The target is a bacterial DUF7352 domain-containing protein.

Target sequence: MKKTIWKYAVLIQDTQKIEMPKGAKLLTVQVQRGIAFIWAMVNPMNTEVERIIKMVGTGHDLSEQIMGDYIGTFQINNEWGGLVFHVFDGGEK

Starting nanobody, numbered sequentially along the chain: DVQLVESGGGLVQPGGSLRLSCAASESDFYIYTMAWYRQGPGEQRELVAVINSAGNASYADSVKGRFTISRDNAKNMVYLLMSNLRPEDTAVYYCNRGRNGPWGQGTQVTVSS

Predicted complex (target, then binder):
């Protein structure tokens, strides 16, 4: 079996590119030790491609935006209380 | 393009061990998936092992259980620990961040009694 589950650190920003094996299935997002990660089911022997990851905060205006499939929501606690981000799969480049 | 320099190859008896090293010159090395490839005489280059930025690793079936890929992001190094070596592991070993070159000179591993 060539499929497995890997995790990828993500930055908190509107859009980013993460190299992943082609055809990865994004599963969920969670925080571990203050770092947000996306878990993906991958075939590790597949060619690496850029995957677009999009994030928005709660209450942000999404008019006219195409976000892609929803992956999950995570929370970071800091001096502001809790910051909440919603993560979307922007597809392969 | 990034420069990758392989080292640590040599002549070893069957059943022996070697540790290959790959030094990278790129300052943002830590965000890339890295891989070891090998090419035996008259053969196509084949993927041996891959490790992503989080340290998740995968191996070709032919080396699973015998080889271990690792990385040290502070030193911009990737390693391949090869154990229980066999004559069919004889090849030039290359590290690369992609699968489409450019390729360095590699490091020769020869397993012979």
């Amino acid at each position: 079996m060539k499929k497995t589950i890997w995790k990828y650190a993500v930055l908190i920003q509107d859009t980013q590119k993460i190299e992943m094996p082609k055809g990865a299935k994004l599963l969920t997002v969670q925080v571990q030790r203050g770092i947000a990660f996306i878990w993906a089911m991958v075939n590790p022997m597949n060619t690496e491609v850029e995957r677009i990851i999009k994030m928005v905060g709660t209450g942000h205006d999404l008019s006219e935006q195409i976000m892609g499939d929803y992956i999950g929501t995570f929370q970071i606690n800091n001096e502001w209380g809790g910051l909440v981000f919603h993560v979307f799969d922007g597809g392969e480049k | 393009d990034v420069q990758l320099v392989e080292s640590g190859g040599g002549l070893v008896q069957p059943g022996g061990s070697l540790r290959l090293s790959c030094a990278a010159s790129e300052s943002d090395f830590y965000i890339y998936t890295m891989a070891w490839y090998r090419q035996g005489p008259g053969e196509q280059r084949e993927l041996v092992a891959v490790i992503n930025s989080a340290g998740n690793a995968s191996y070709a079936d032919s080396v699973k259980g015998r080889f271990t890929i690792s990385r040290d992001n502070a030193k911009n190094m990737v390693y391949l620990l090869m154990s229980n070596l066999r004559p069919e592991d004889t090849a030039v070993y290359y590290c690369n961040r992609g699968r489409n070159g450019p390729w360095g000179q590699g490091t020769q591993v020869t397993v012979s009694s």

All structures and binding effects described here were computed with a model, and none was measured.

The first trial was N56F, in the binder's CDR2 loop. The model could not place the starting design on the target with confidence, so N56 had no reliable contacts. Per the model, N56F probably left recognition of the target about where it was. The new phenylalanine rested against target W6 and K7, a plausible spot for an aromatic ring, but those contacts brought no clear advantage. The starting design remained the baseline, the design that each new mutation was made on and compared with.

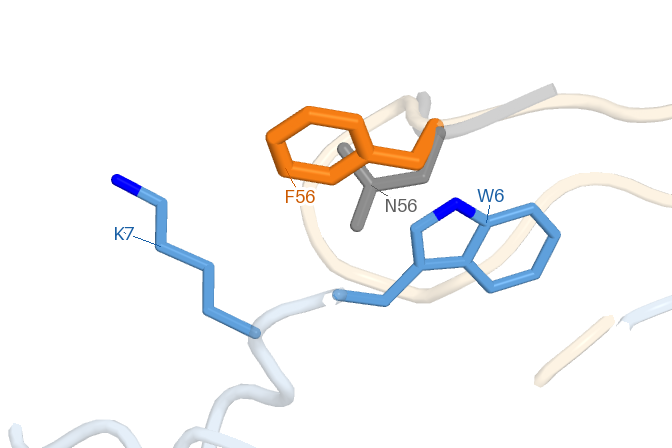
N56F beside target W6 and K7, with the old side chain in gray, the new one in orange and the target's residues in blue. Each close-up shows one of several predicted models, with close polar atoms joined by dashes; the description keeps to bonds found in a majority of the models.

Trial 2, N56G, removed the side chain from the same asparagine, whose partners were still undefined. The binder bearing N56G underperformed the baseline in the prediction. It had no dependable binding mode either, so contacts could not explain the drop, although glycine may have made the loop too flexible.

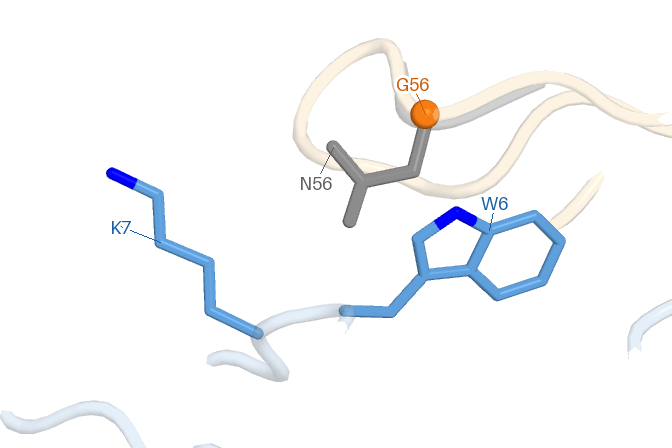
N56G, shown with target W6 and K7.

Trial 3 moved one step along CDR2 with A57I, replacing an alanine that likewise had no assignable contacts. Carrying A57I, the modelled complex appeared more stable than the baseline, and the mutation was kept. The isoleucine only grazed target W6, which made extra interface packing an unlikely cause. Side chains that branch at the beta carbon favor an extended backbone, so it may have steadied this stretch of the binder.

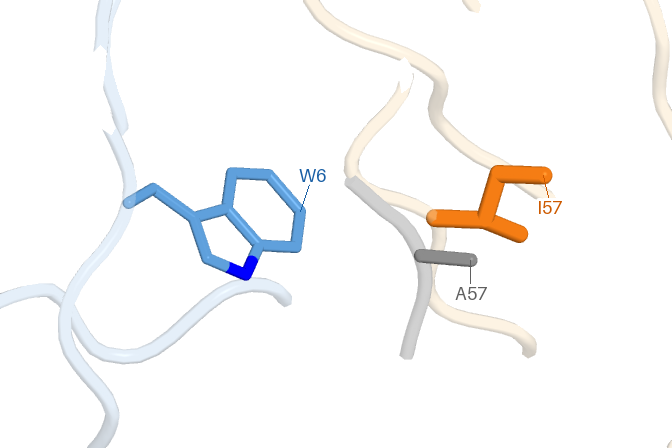
A57I, shown with target W6.

In the new baseline, binder S53 in CDR2 formed a hydrogen bond to the backbone of target A9. Trial 4 changed it with S53I. For this mutation, the model expected binding to fall sharply. The variant could no longer be docked with any certainty. Isoleucine lacks serine's hydroxyl and is much bulkier, and that bulk may have been hard to fit so close to the target's backbone.

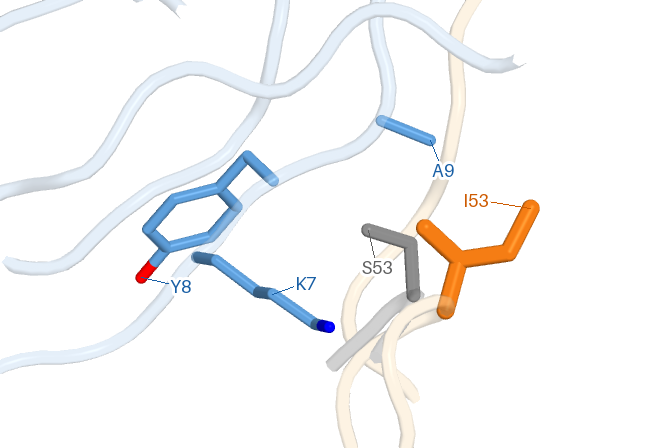
S53I, shown with target K7, Y8 and A9.

Trial 5 was R99K, in CDR3, where the arginine made only glancing contact with target T47 and E48. Introduced into the binder, R99K gave a lower predicted affinity. The binder's placement also became uncertain. Lysine kept the positive charge, so arginine's reach or its broader hydrogen-bonding group may have mattered, though such faint contacts offered little evidence.

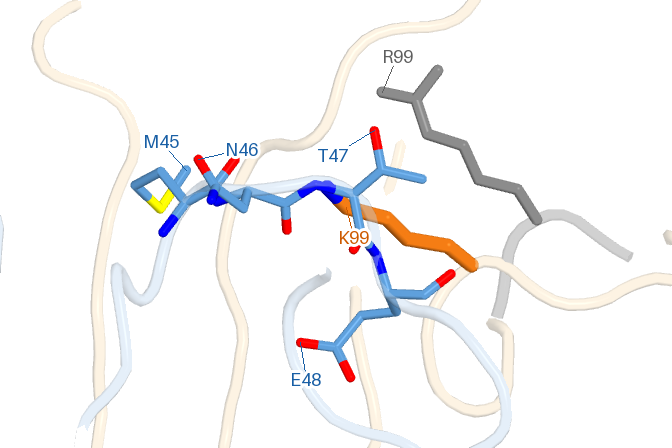
R99K, with the variant laid onto the earlier design's pose near target M45, N46, T47 and E48.

Trial 6, G98R, put a long, charged side chain on the neighboring CDR3 glycine, which had just brushed target E48. Per the model, G98R probably enhanced recognition of the target, and it joined A57I in the baseline. R98 hydrogen-bonded to the backbone of target M45 and N46, lay against E48, and formed a further hydrogen bond between its own backbone and that of E48.

The binder also shifted. Its framework residue L47 and CDR2 residues V50 and S58 came to rest on target M1, while binder N52 lost its packing against target Y8. Arginine is well suited to donating hydrogen bonds to a loop's exposed carbonyls, so it likely supplied an anchor, with the new packing around M1 perhaps adding to the gain.

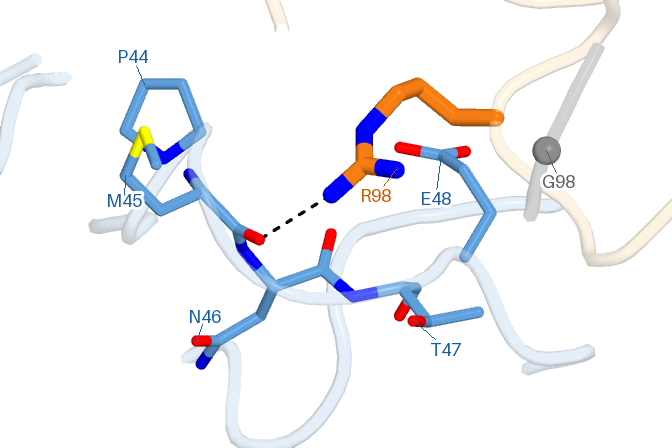
G98R, with the old binder laid onto the new pose near target P44, M45, N46, T47 and E48.

Trial 7 was S58G, at a CDR2 serine that now sat against target M1 and P44. The binder bearing S58G was predicted to underperform the baseline. The glycine only skimmed target W6, P44 and M45, and the binder moved: its L47 and V50 left target M1, and its Y32 left target E19. The small serine side chain seemed to help set the position of the wider interface.

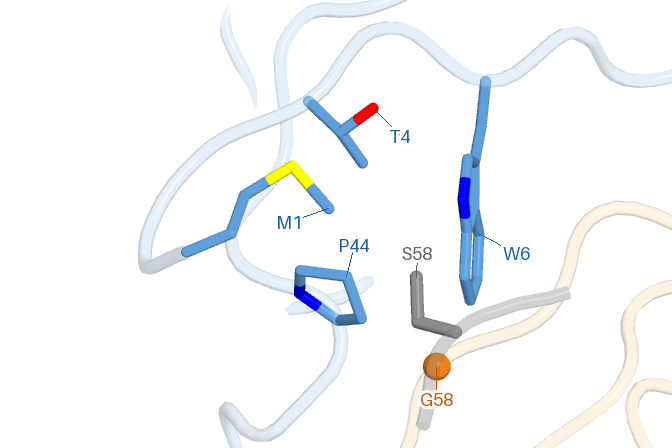
S58G, shown with target M1, T4, W6 and P44.

Trial 8 returned to position 56 with N56L. In this baseline, the asparagine lay against target W6 and hydrogen-bonded to the backbone of K7. Carrying N56L, the computed complex appeared far less stable than the baseline. Leucine kept the W6 contact but lost the hydrogen bond. The two side chains are similar in size, which suggested that the polar amide was what counted in this binding mode.

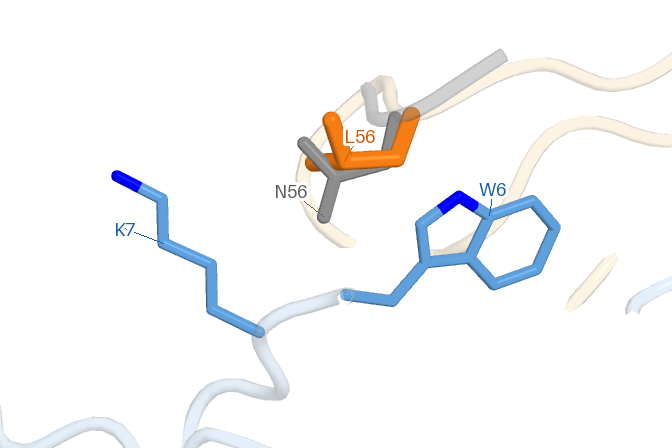
N56L, shown with target W6 and K7.

Trial 9, T33D, changed a CDR1 threonine that rested on target E48. For T33D, the model expected a steep fall in binding. It found no convincing arrangement for the complex. Charge repulsion was the likely reason, since the mutation put one carboxylate next to another.

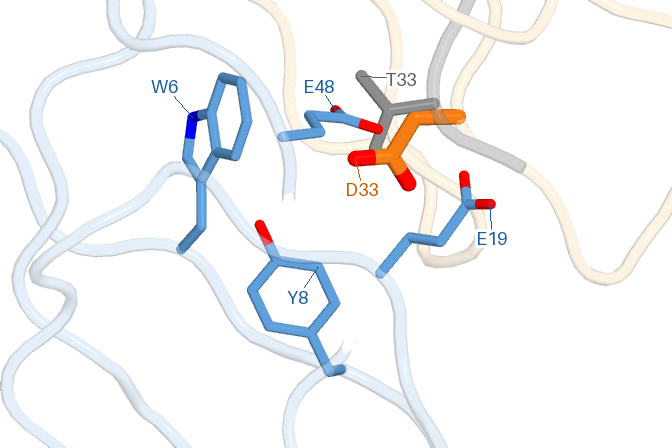
T33D, shown with target W6, Y8, E19 and E48.

Trial 10 was S58L, a larger, hydrophobic replacement for the serine that contacted target M1 and P44. Introduced into the binder, S58L compromised the predicted affinity. Leucine packed against target W6, P44 and M45, and the binder settled differently. Its N52 gained contact with target Y8, its A54 met target F37, and its S53 hydrogen-bonded to the backbone of target A9. However, binder L47 and V50 again lost target M1, and the added contacts apparently did not make up for that.

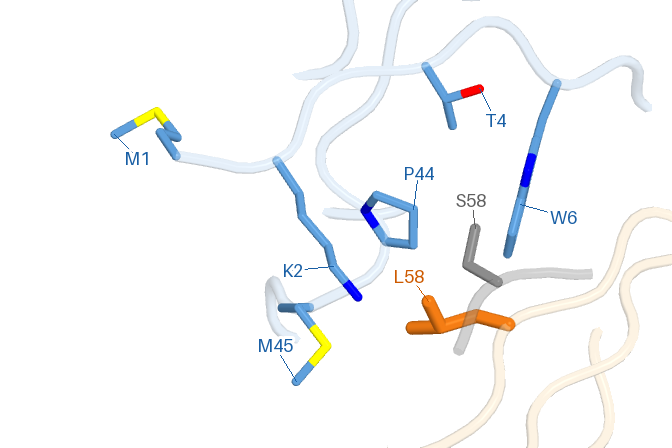
S58L, shown with target residues including M1, W6, P44 and M45.

Trial 11 repeated N56G, this time on a baseline where the asparagine touched target W6 and bonded to the K7 backbone. Per the model, N56G probably impaired recognition of the target severely. No trustworthy placement remained. Glycine could supply neither the side-chain packing nor the amide's hydrogen bond, and it may have loosened the loop as well.

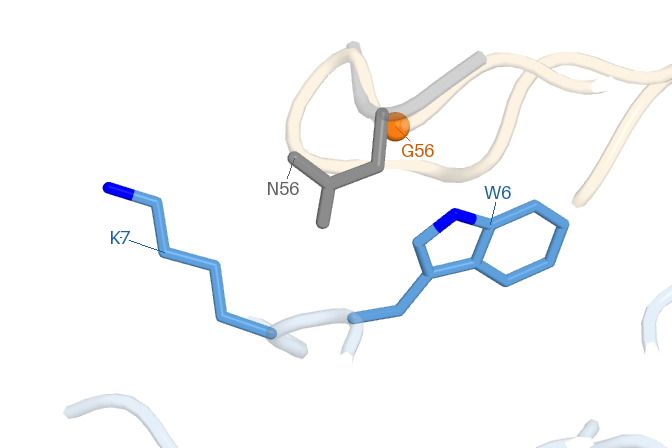
N56G in trial 11, shown with target W6 and K7.

Trial 12 was S53D, at a serine that by now made only light contact with target Y8. The binder bearing S53D fell far short of the baseline in the prediction. The model could not settle on how it would sit. With so little direct contact to lose, the trouble probably came from what was added: aspartate, like isoleucine, may have fitted poorly here, and its charge would be costly to shield from water.

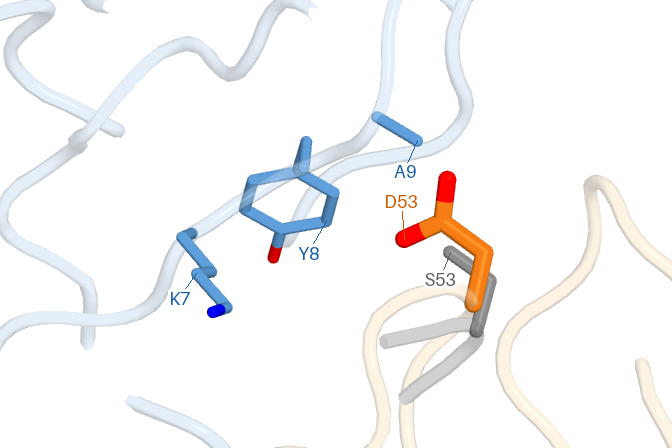
S53D, shown with target K7, Y8 and A9.

Trial 13, S58W, placed a large aromatic ring where serine met target M1 and P44. Carrying S58W, the modelled complex appeared less stable than the baseline. Tryptophan lay against target W6, P44 and M45, but binder L47 lost target M1 and M45, and binder V50 lost M1. Glycine, leucine and tryptophan had now all disrupted the same packing around M1, suggesting that serine was a good size to preserve it.

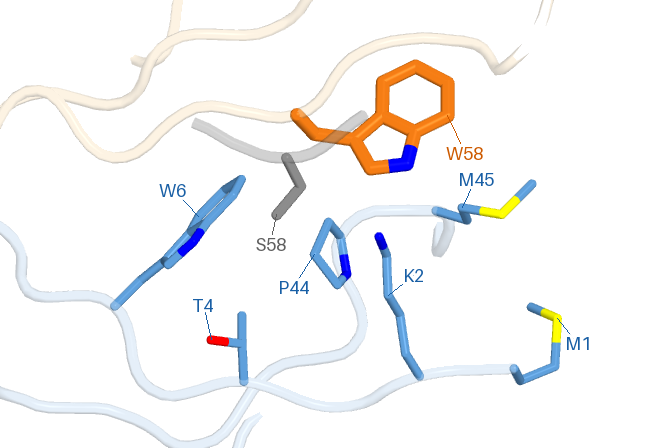
S58W, shown with target residues including M1, W6, P44 and M45.

Trial 14 was N52Y. Like N56, this CDR2 asparagine rested on target W6 and hydrogen-bonded to the backbone of K7. For N52Y, the model expected binding to drop by a wide margin. The variant had no reliable position on the target. Tyrosine probably could not reproduce the short amide's hydrogen bond, and its ring may have crowded W6.

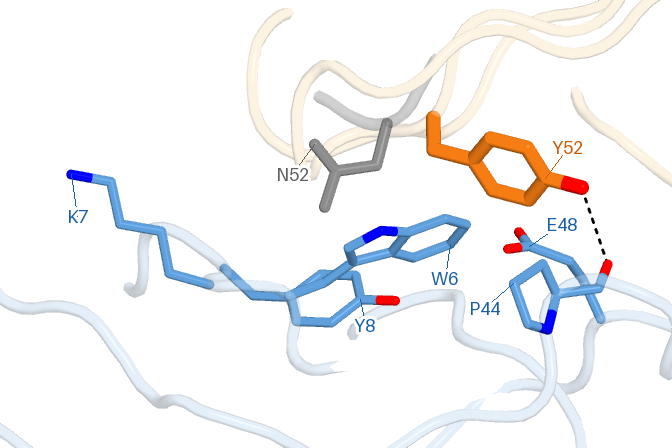
N52Y, shown with target W6, K7, Y8, P44 and E48.

Trial 15, I57T, revisited the isoleucine from trial 3, which still only grazed target W6. Introduced into the binder, I57T improved the predicted affinity, and threonine took over in the baseline. It touched W6 just as lightly, so the contacts did not explain the gain. Threonine keeps the beta branch while being more polar, which may have suited a position at the fringe of the interface.

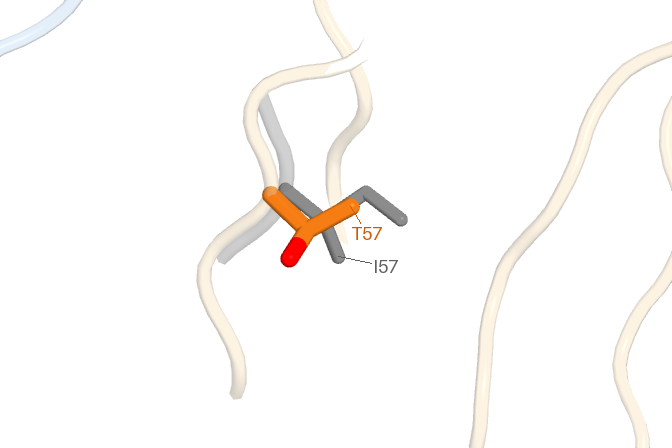
I57T, with no target residue close enough to be drawn.

Trial 16 was S53P, another change to the serine that brushed target Y8. Per the model, S53P probably enhanced recognition of the target, and it was carried forward. Proline made the same faint contact with Y8, pointing to an effect within the binder. Its compact, uncharged ring restricts the backbone, so it may have held CDR2 in a useful shape without projecting outward as isoleucine or aspartate would.

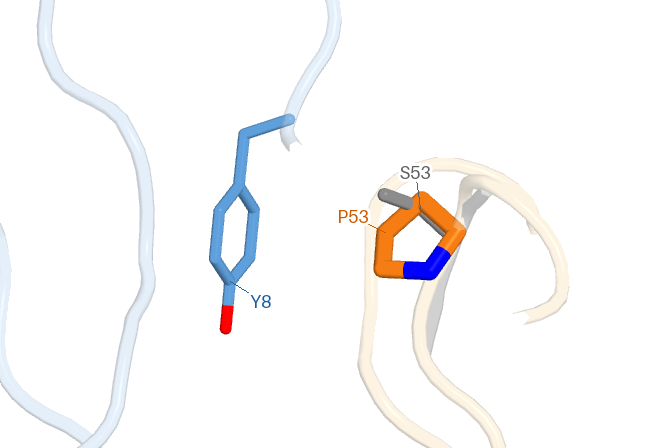
S53P, shown with target Y8.

Trial 17, N56Q, added one carbon to the side chain that contacted target W6 and bonded to the K7 backbone. The binder bearing N56Q was predicted to underperform the baseline, so asparagine stayed. Glutamine kept both interactions. Binder L47 gained contact with target M45, and binder R98 recovered a backbone hydrogen bond to target E48 that the baseline no longer showed, while binder T33 lost its packing on target W6. These mixed changes did not clearly account for the result, but the longer side chain may have fitted less comfortably around W6.

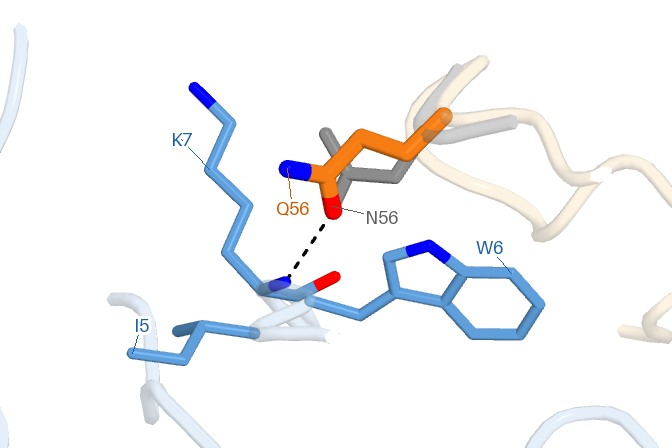
N56Q, shown with target I5, W6 and K7.

The best design overall was the one from trial 16, carrying S53P+A57T+G98R relative to the start. Its predicted binding was far better than that of the starting nanobody, and the model was confident in its interface.

Final sequence: DVQLVESGGGLVQPGGSLRLSCAASESDFYIYTMAWYRQGPGEQRELVAVINPAGNTSYADSVKGRFTISRDNAKNMVYLLMSNLRPEDTAVYYCNRRRNGPWGQGTQVTVSS

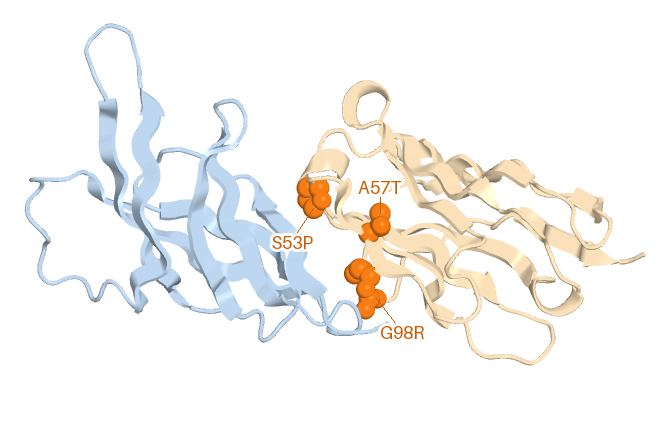
The whole final complex, with the target in pale blue, the binder in pale orange and the side chains that differ from the start as orange spheres.

Against this target, the predictions favor a binder that packs around W6 and M1 and offers hydrogen bonds to exposed backbone. Short amides suit binder positions 52 and 56, where both asparagines lay on target W6 and bonded to the K7 backbone. Arginine suits position 98, from which it reached the backbone of target M45 and rested on E48. Hydrophobic L47 and V50, together with a small serine at 58, provided the binder's packing on target M1. Binder T33 contacted target W6 and E48, while target E19 met binder Y32 and formed a salt bridge with binder R97. Positions 32, 47, 50 and 97 were never mutated, so their roles rest on the modelled structures alone.

At the edge of the interface, the predictions favor proline at binder position 53 and threonine at 57, probably for the shape they give CDR2, and arginine over lysine at 99. They disfavor a negative charge at 33, isoleucine or aspartate at 53, a large ring at 52, and removing or extending the amide at 56 in this binding mode. At 58, they disfavor both dropping the side chain and making it bulky, since either change cost the modelled packing on target M1, even when new contacts formed elsewhere.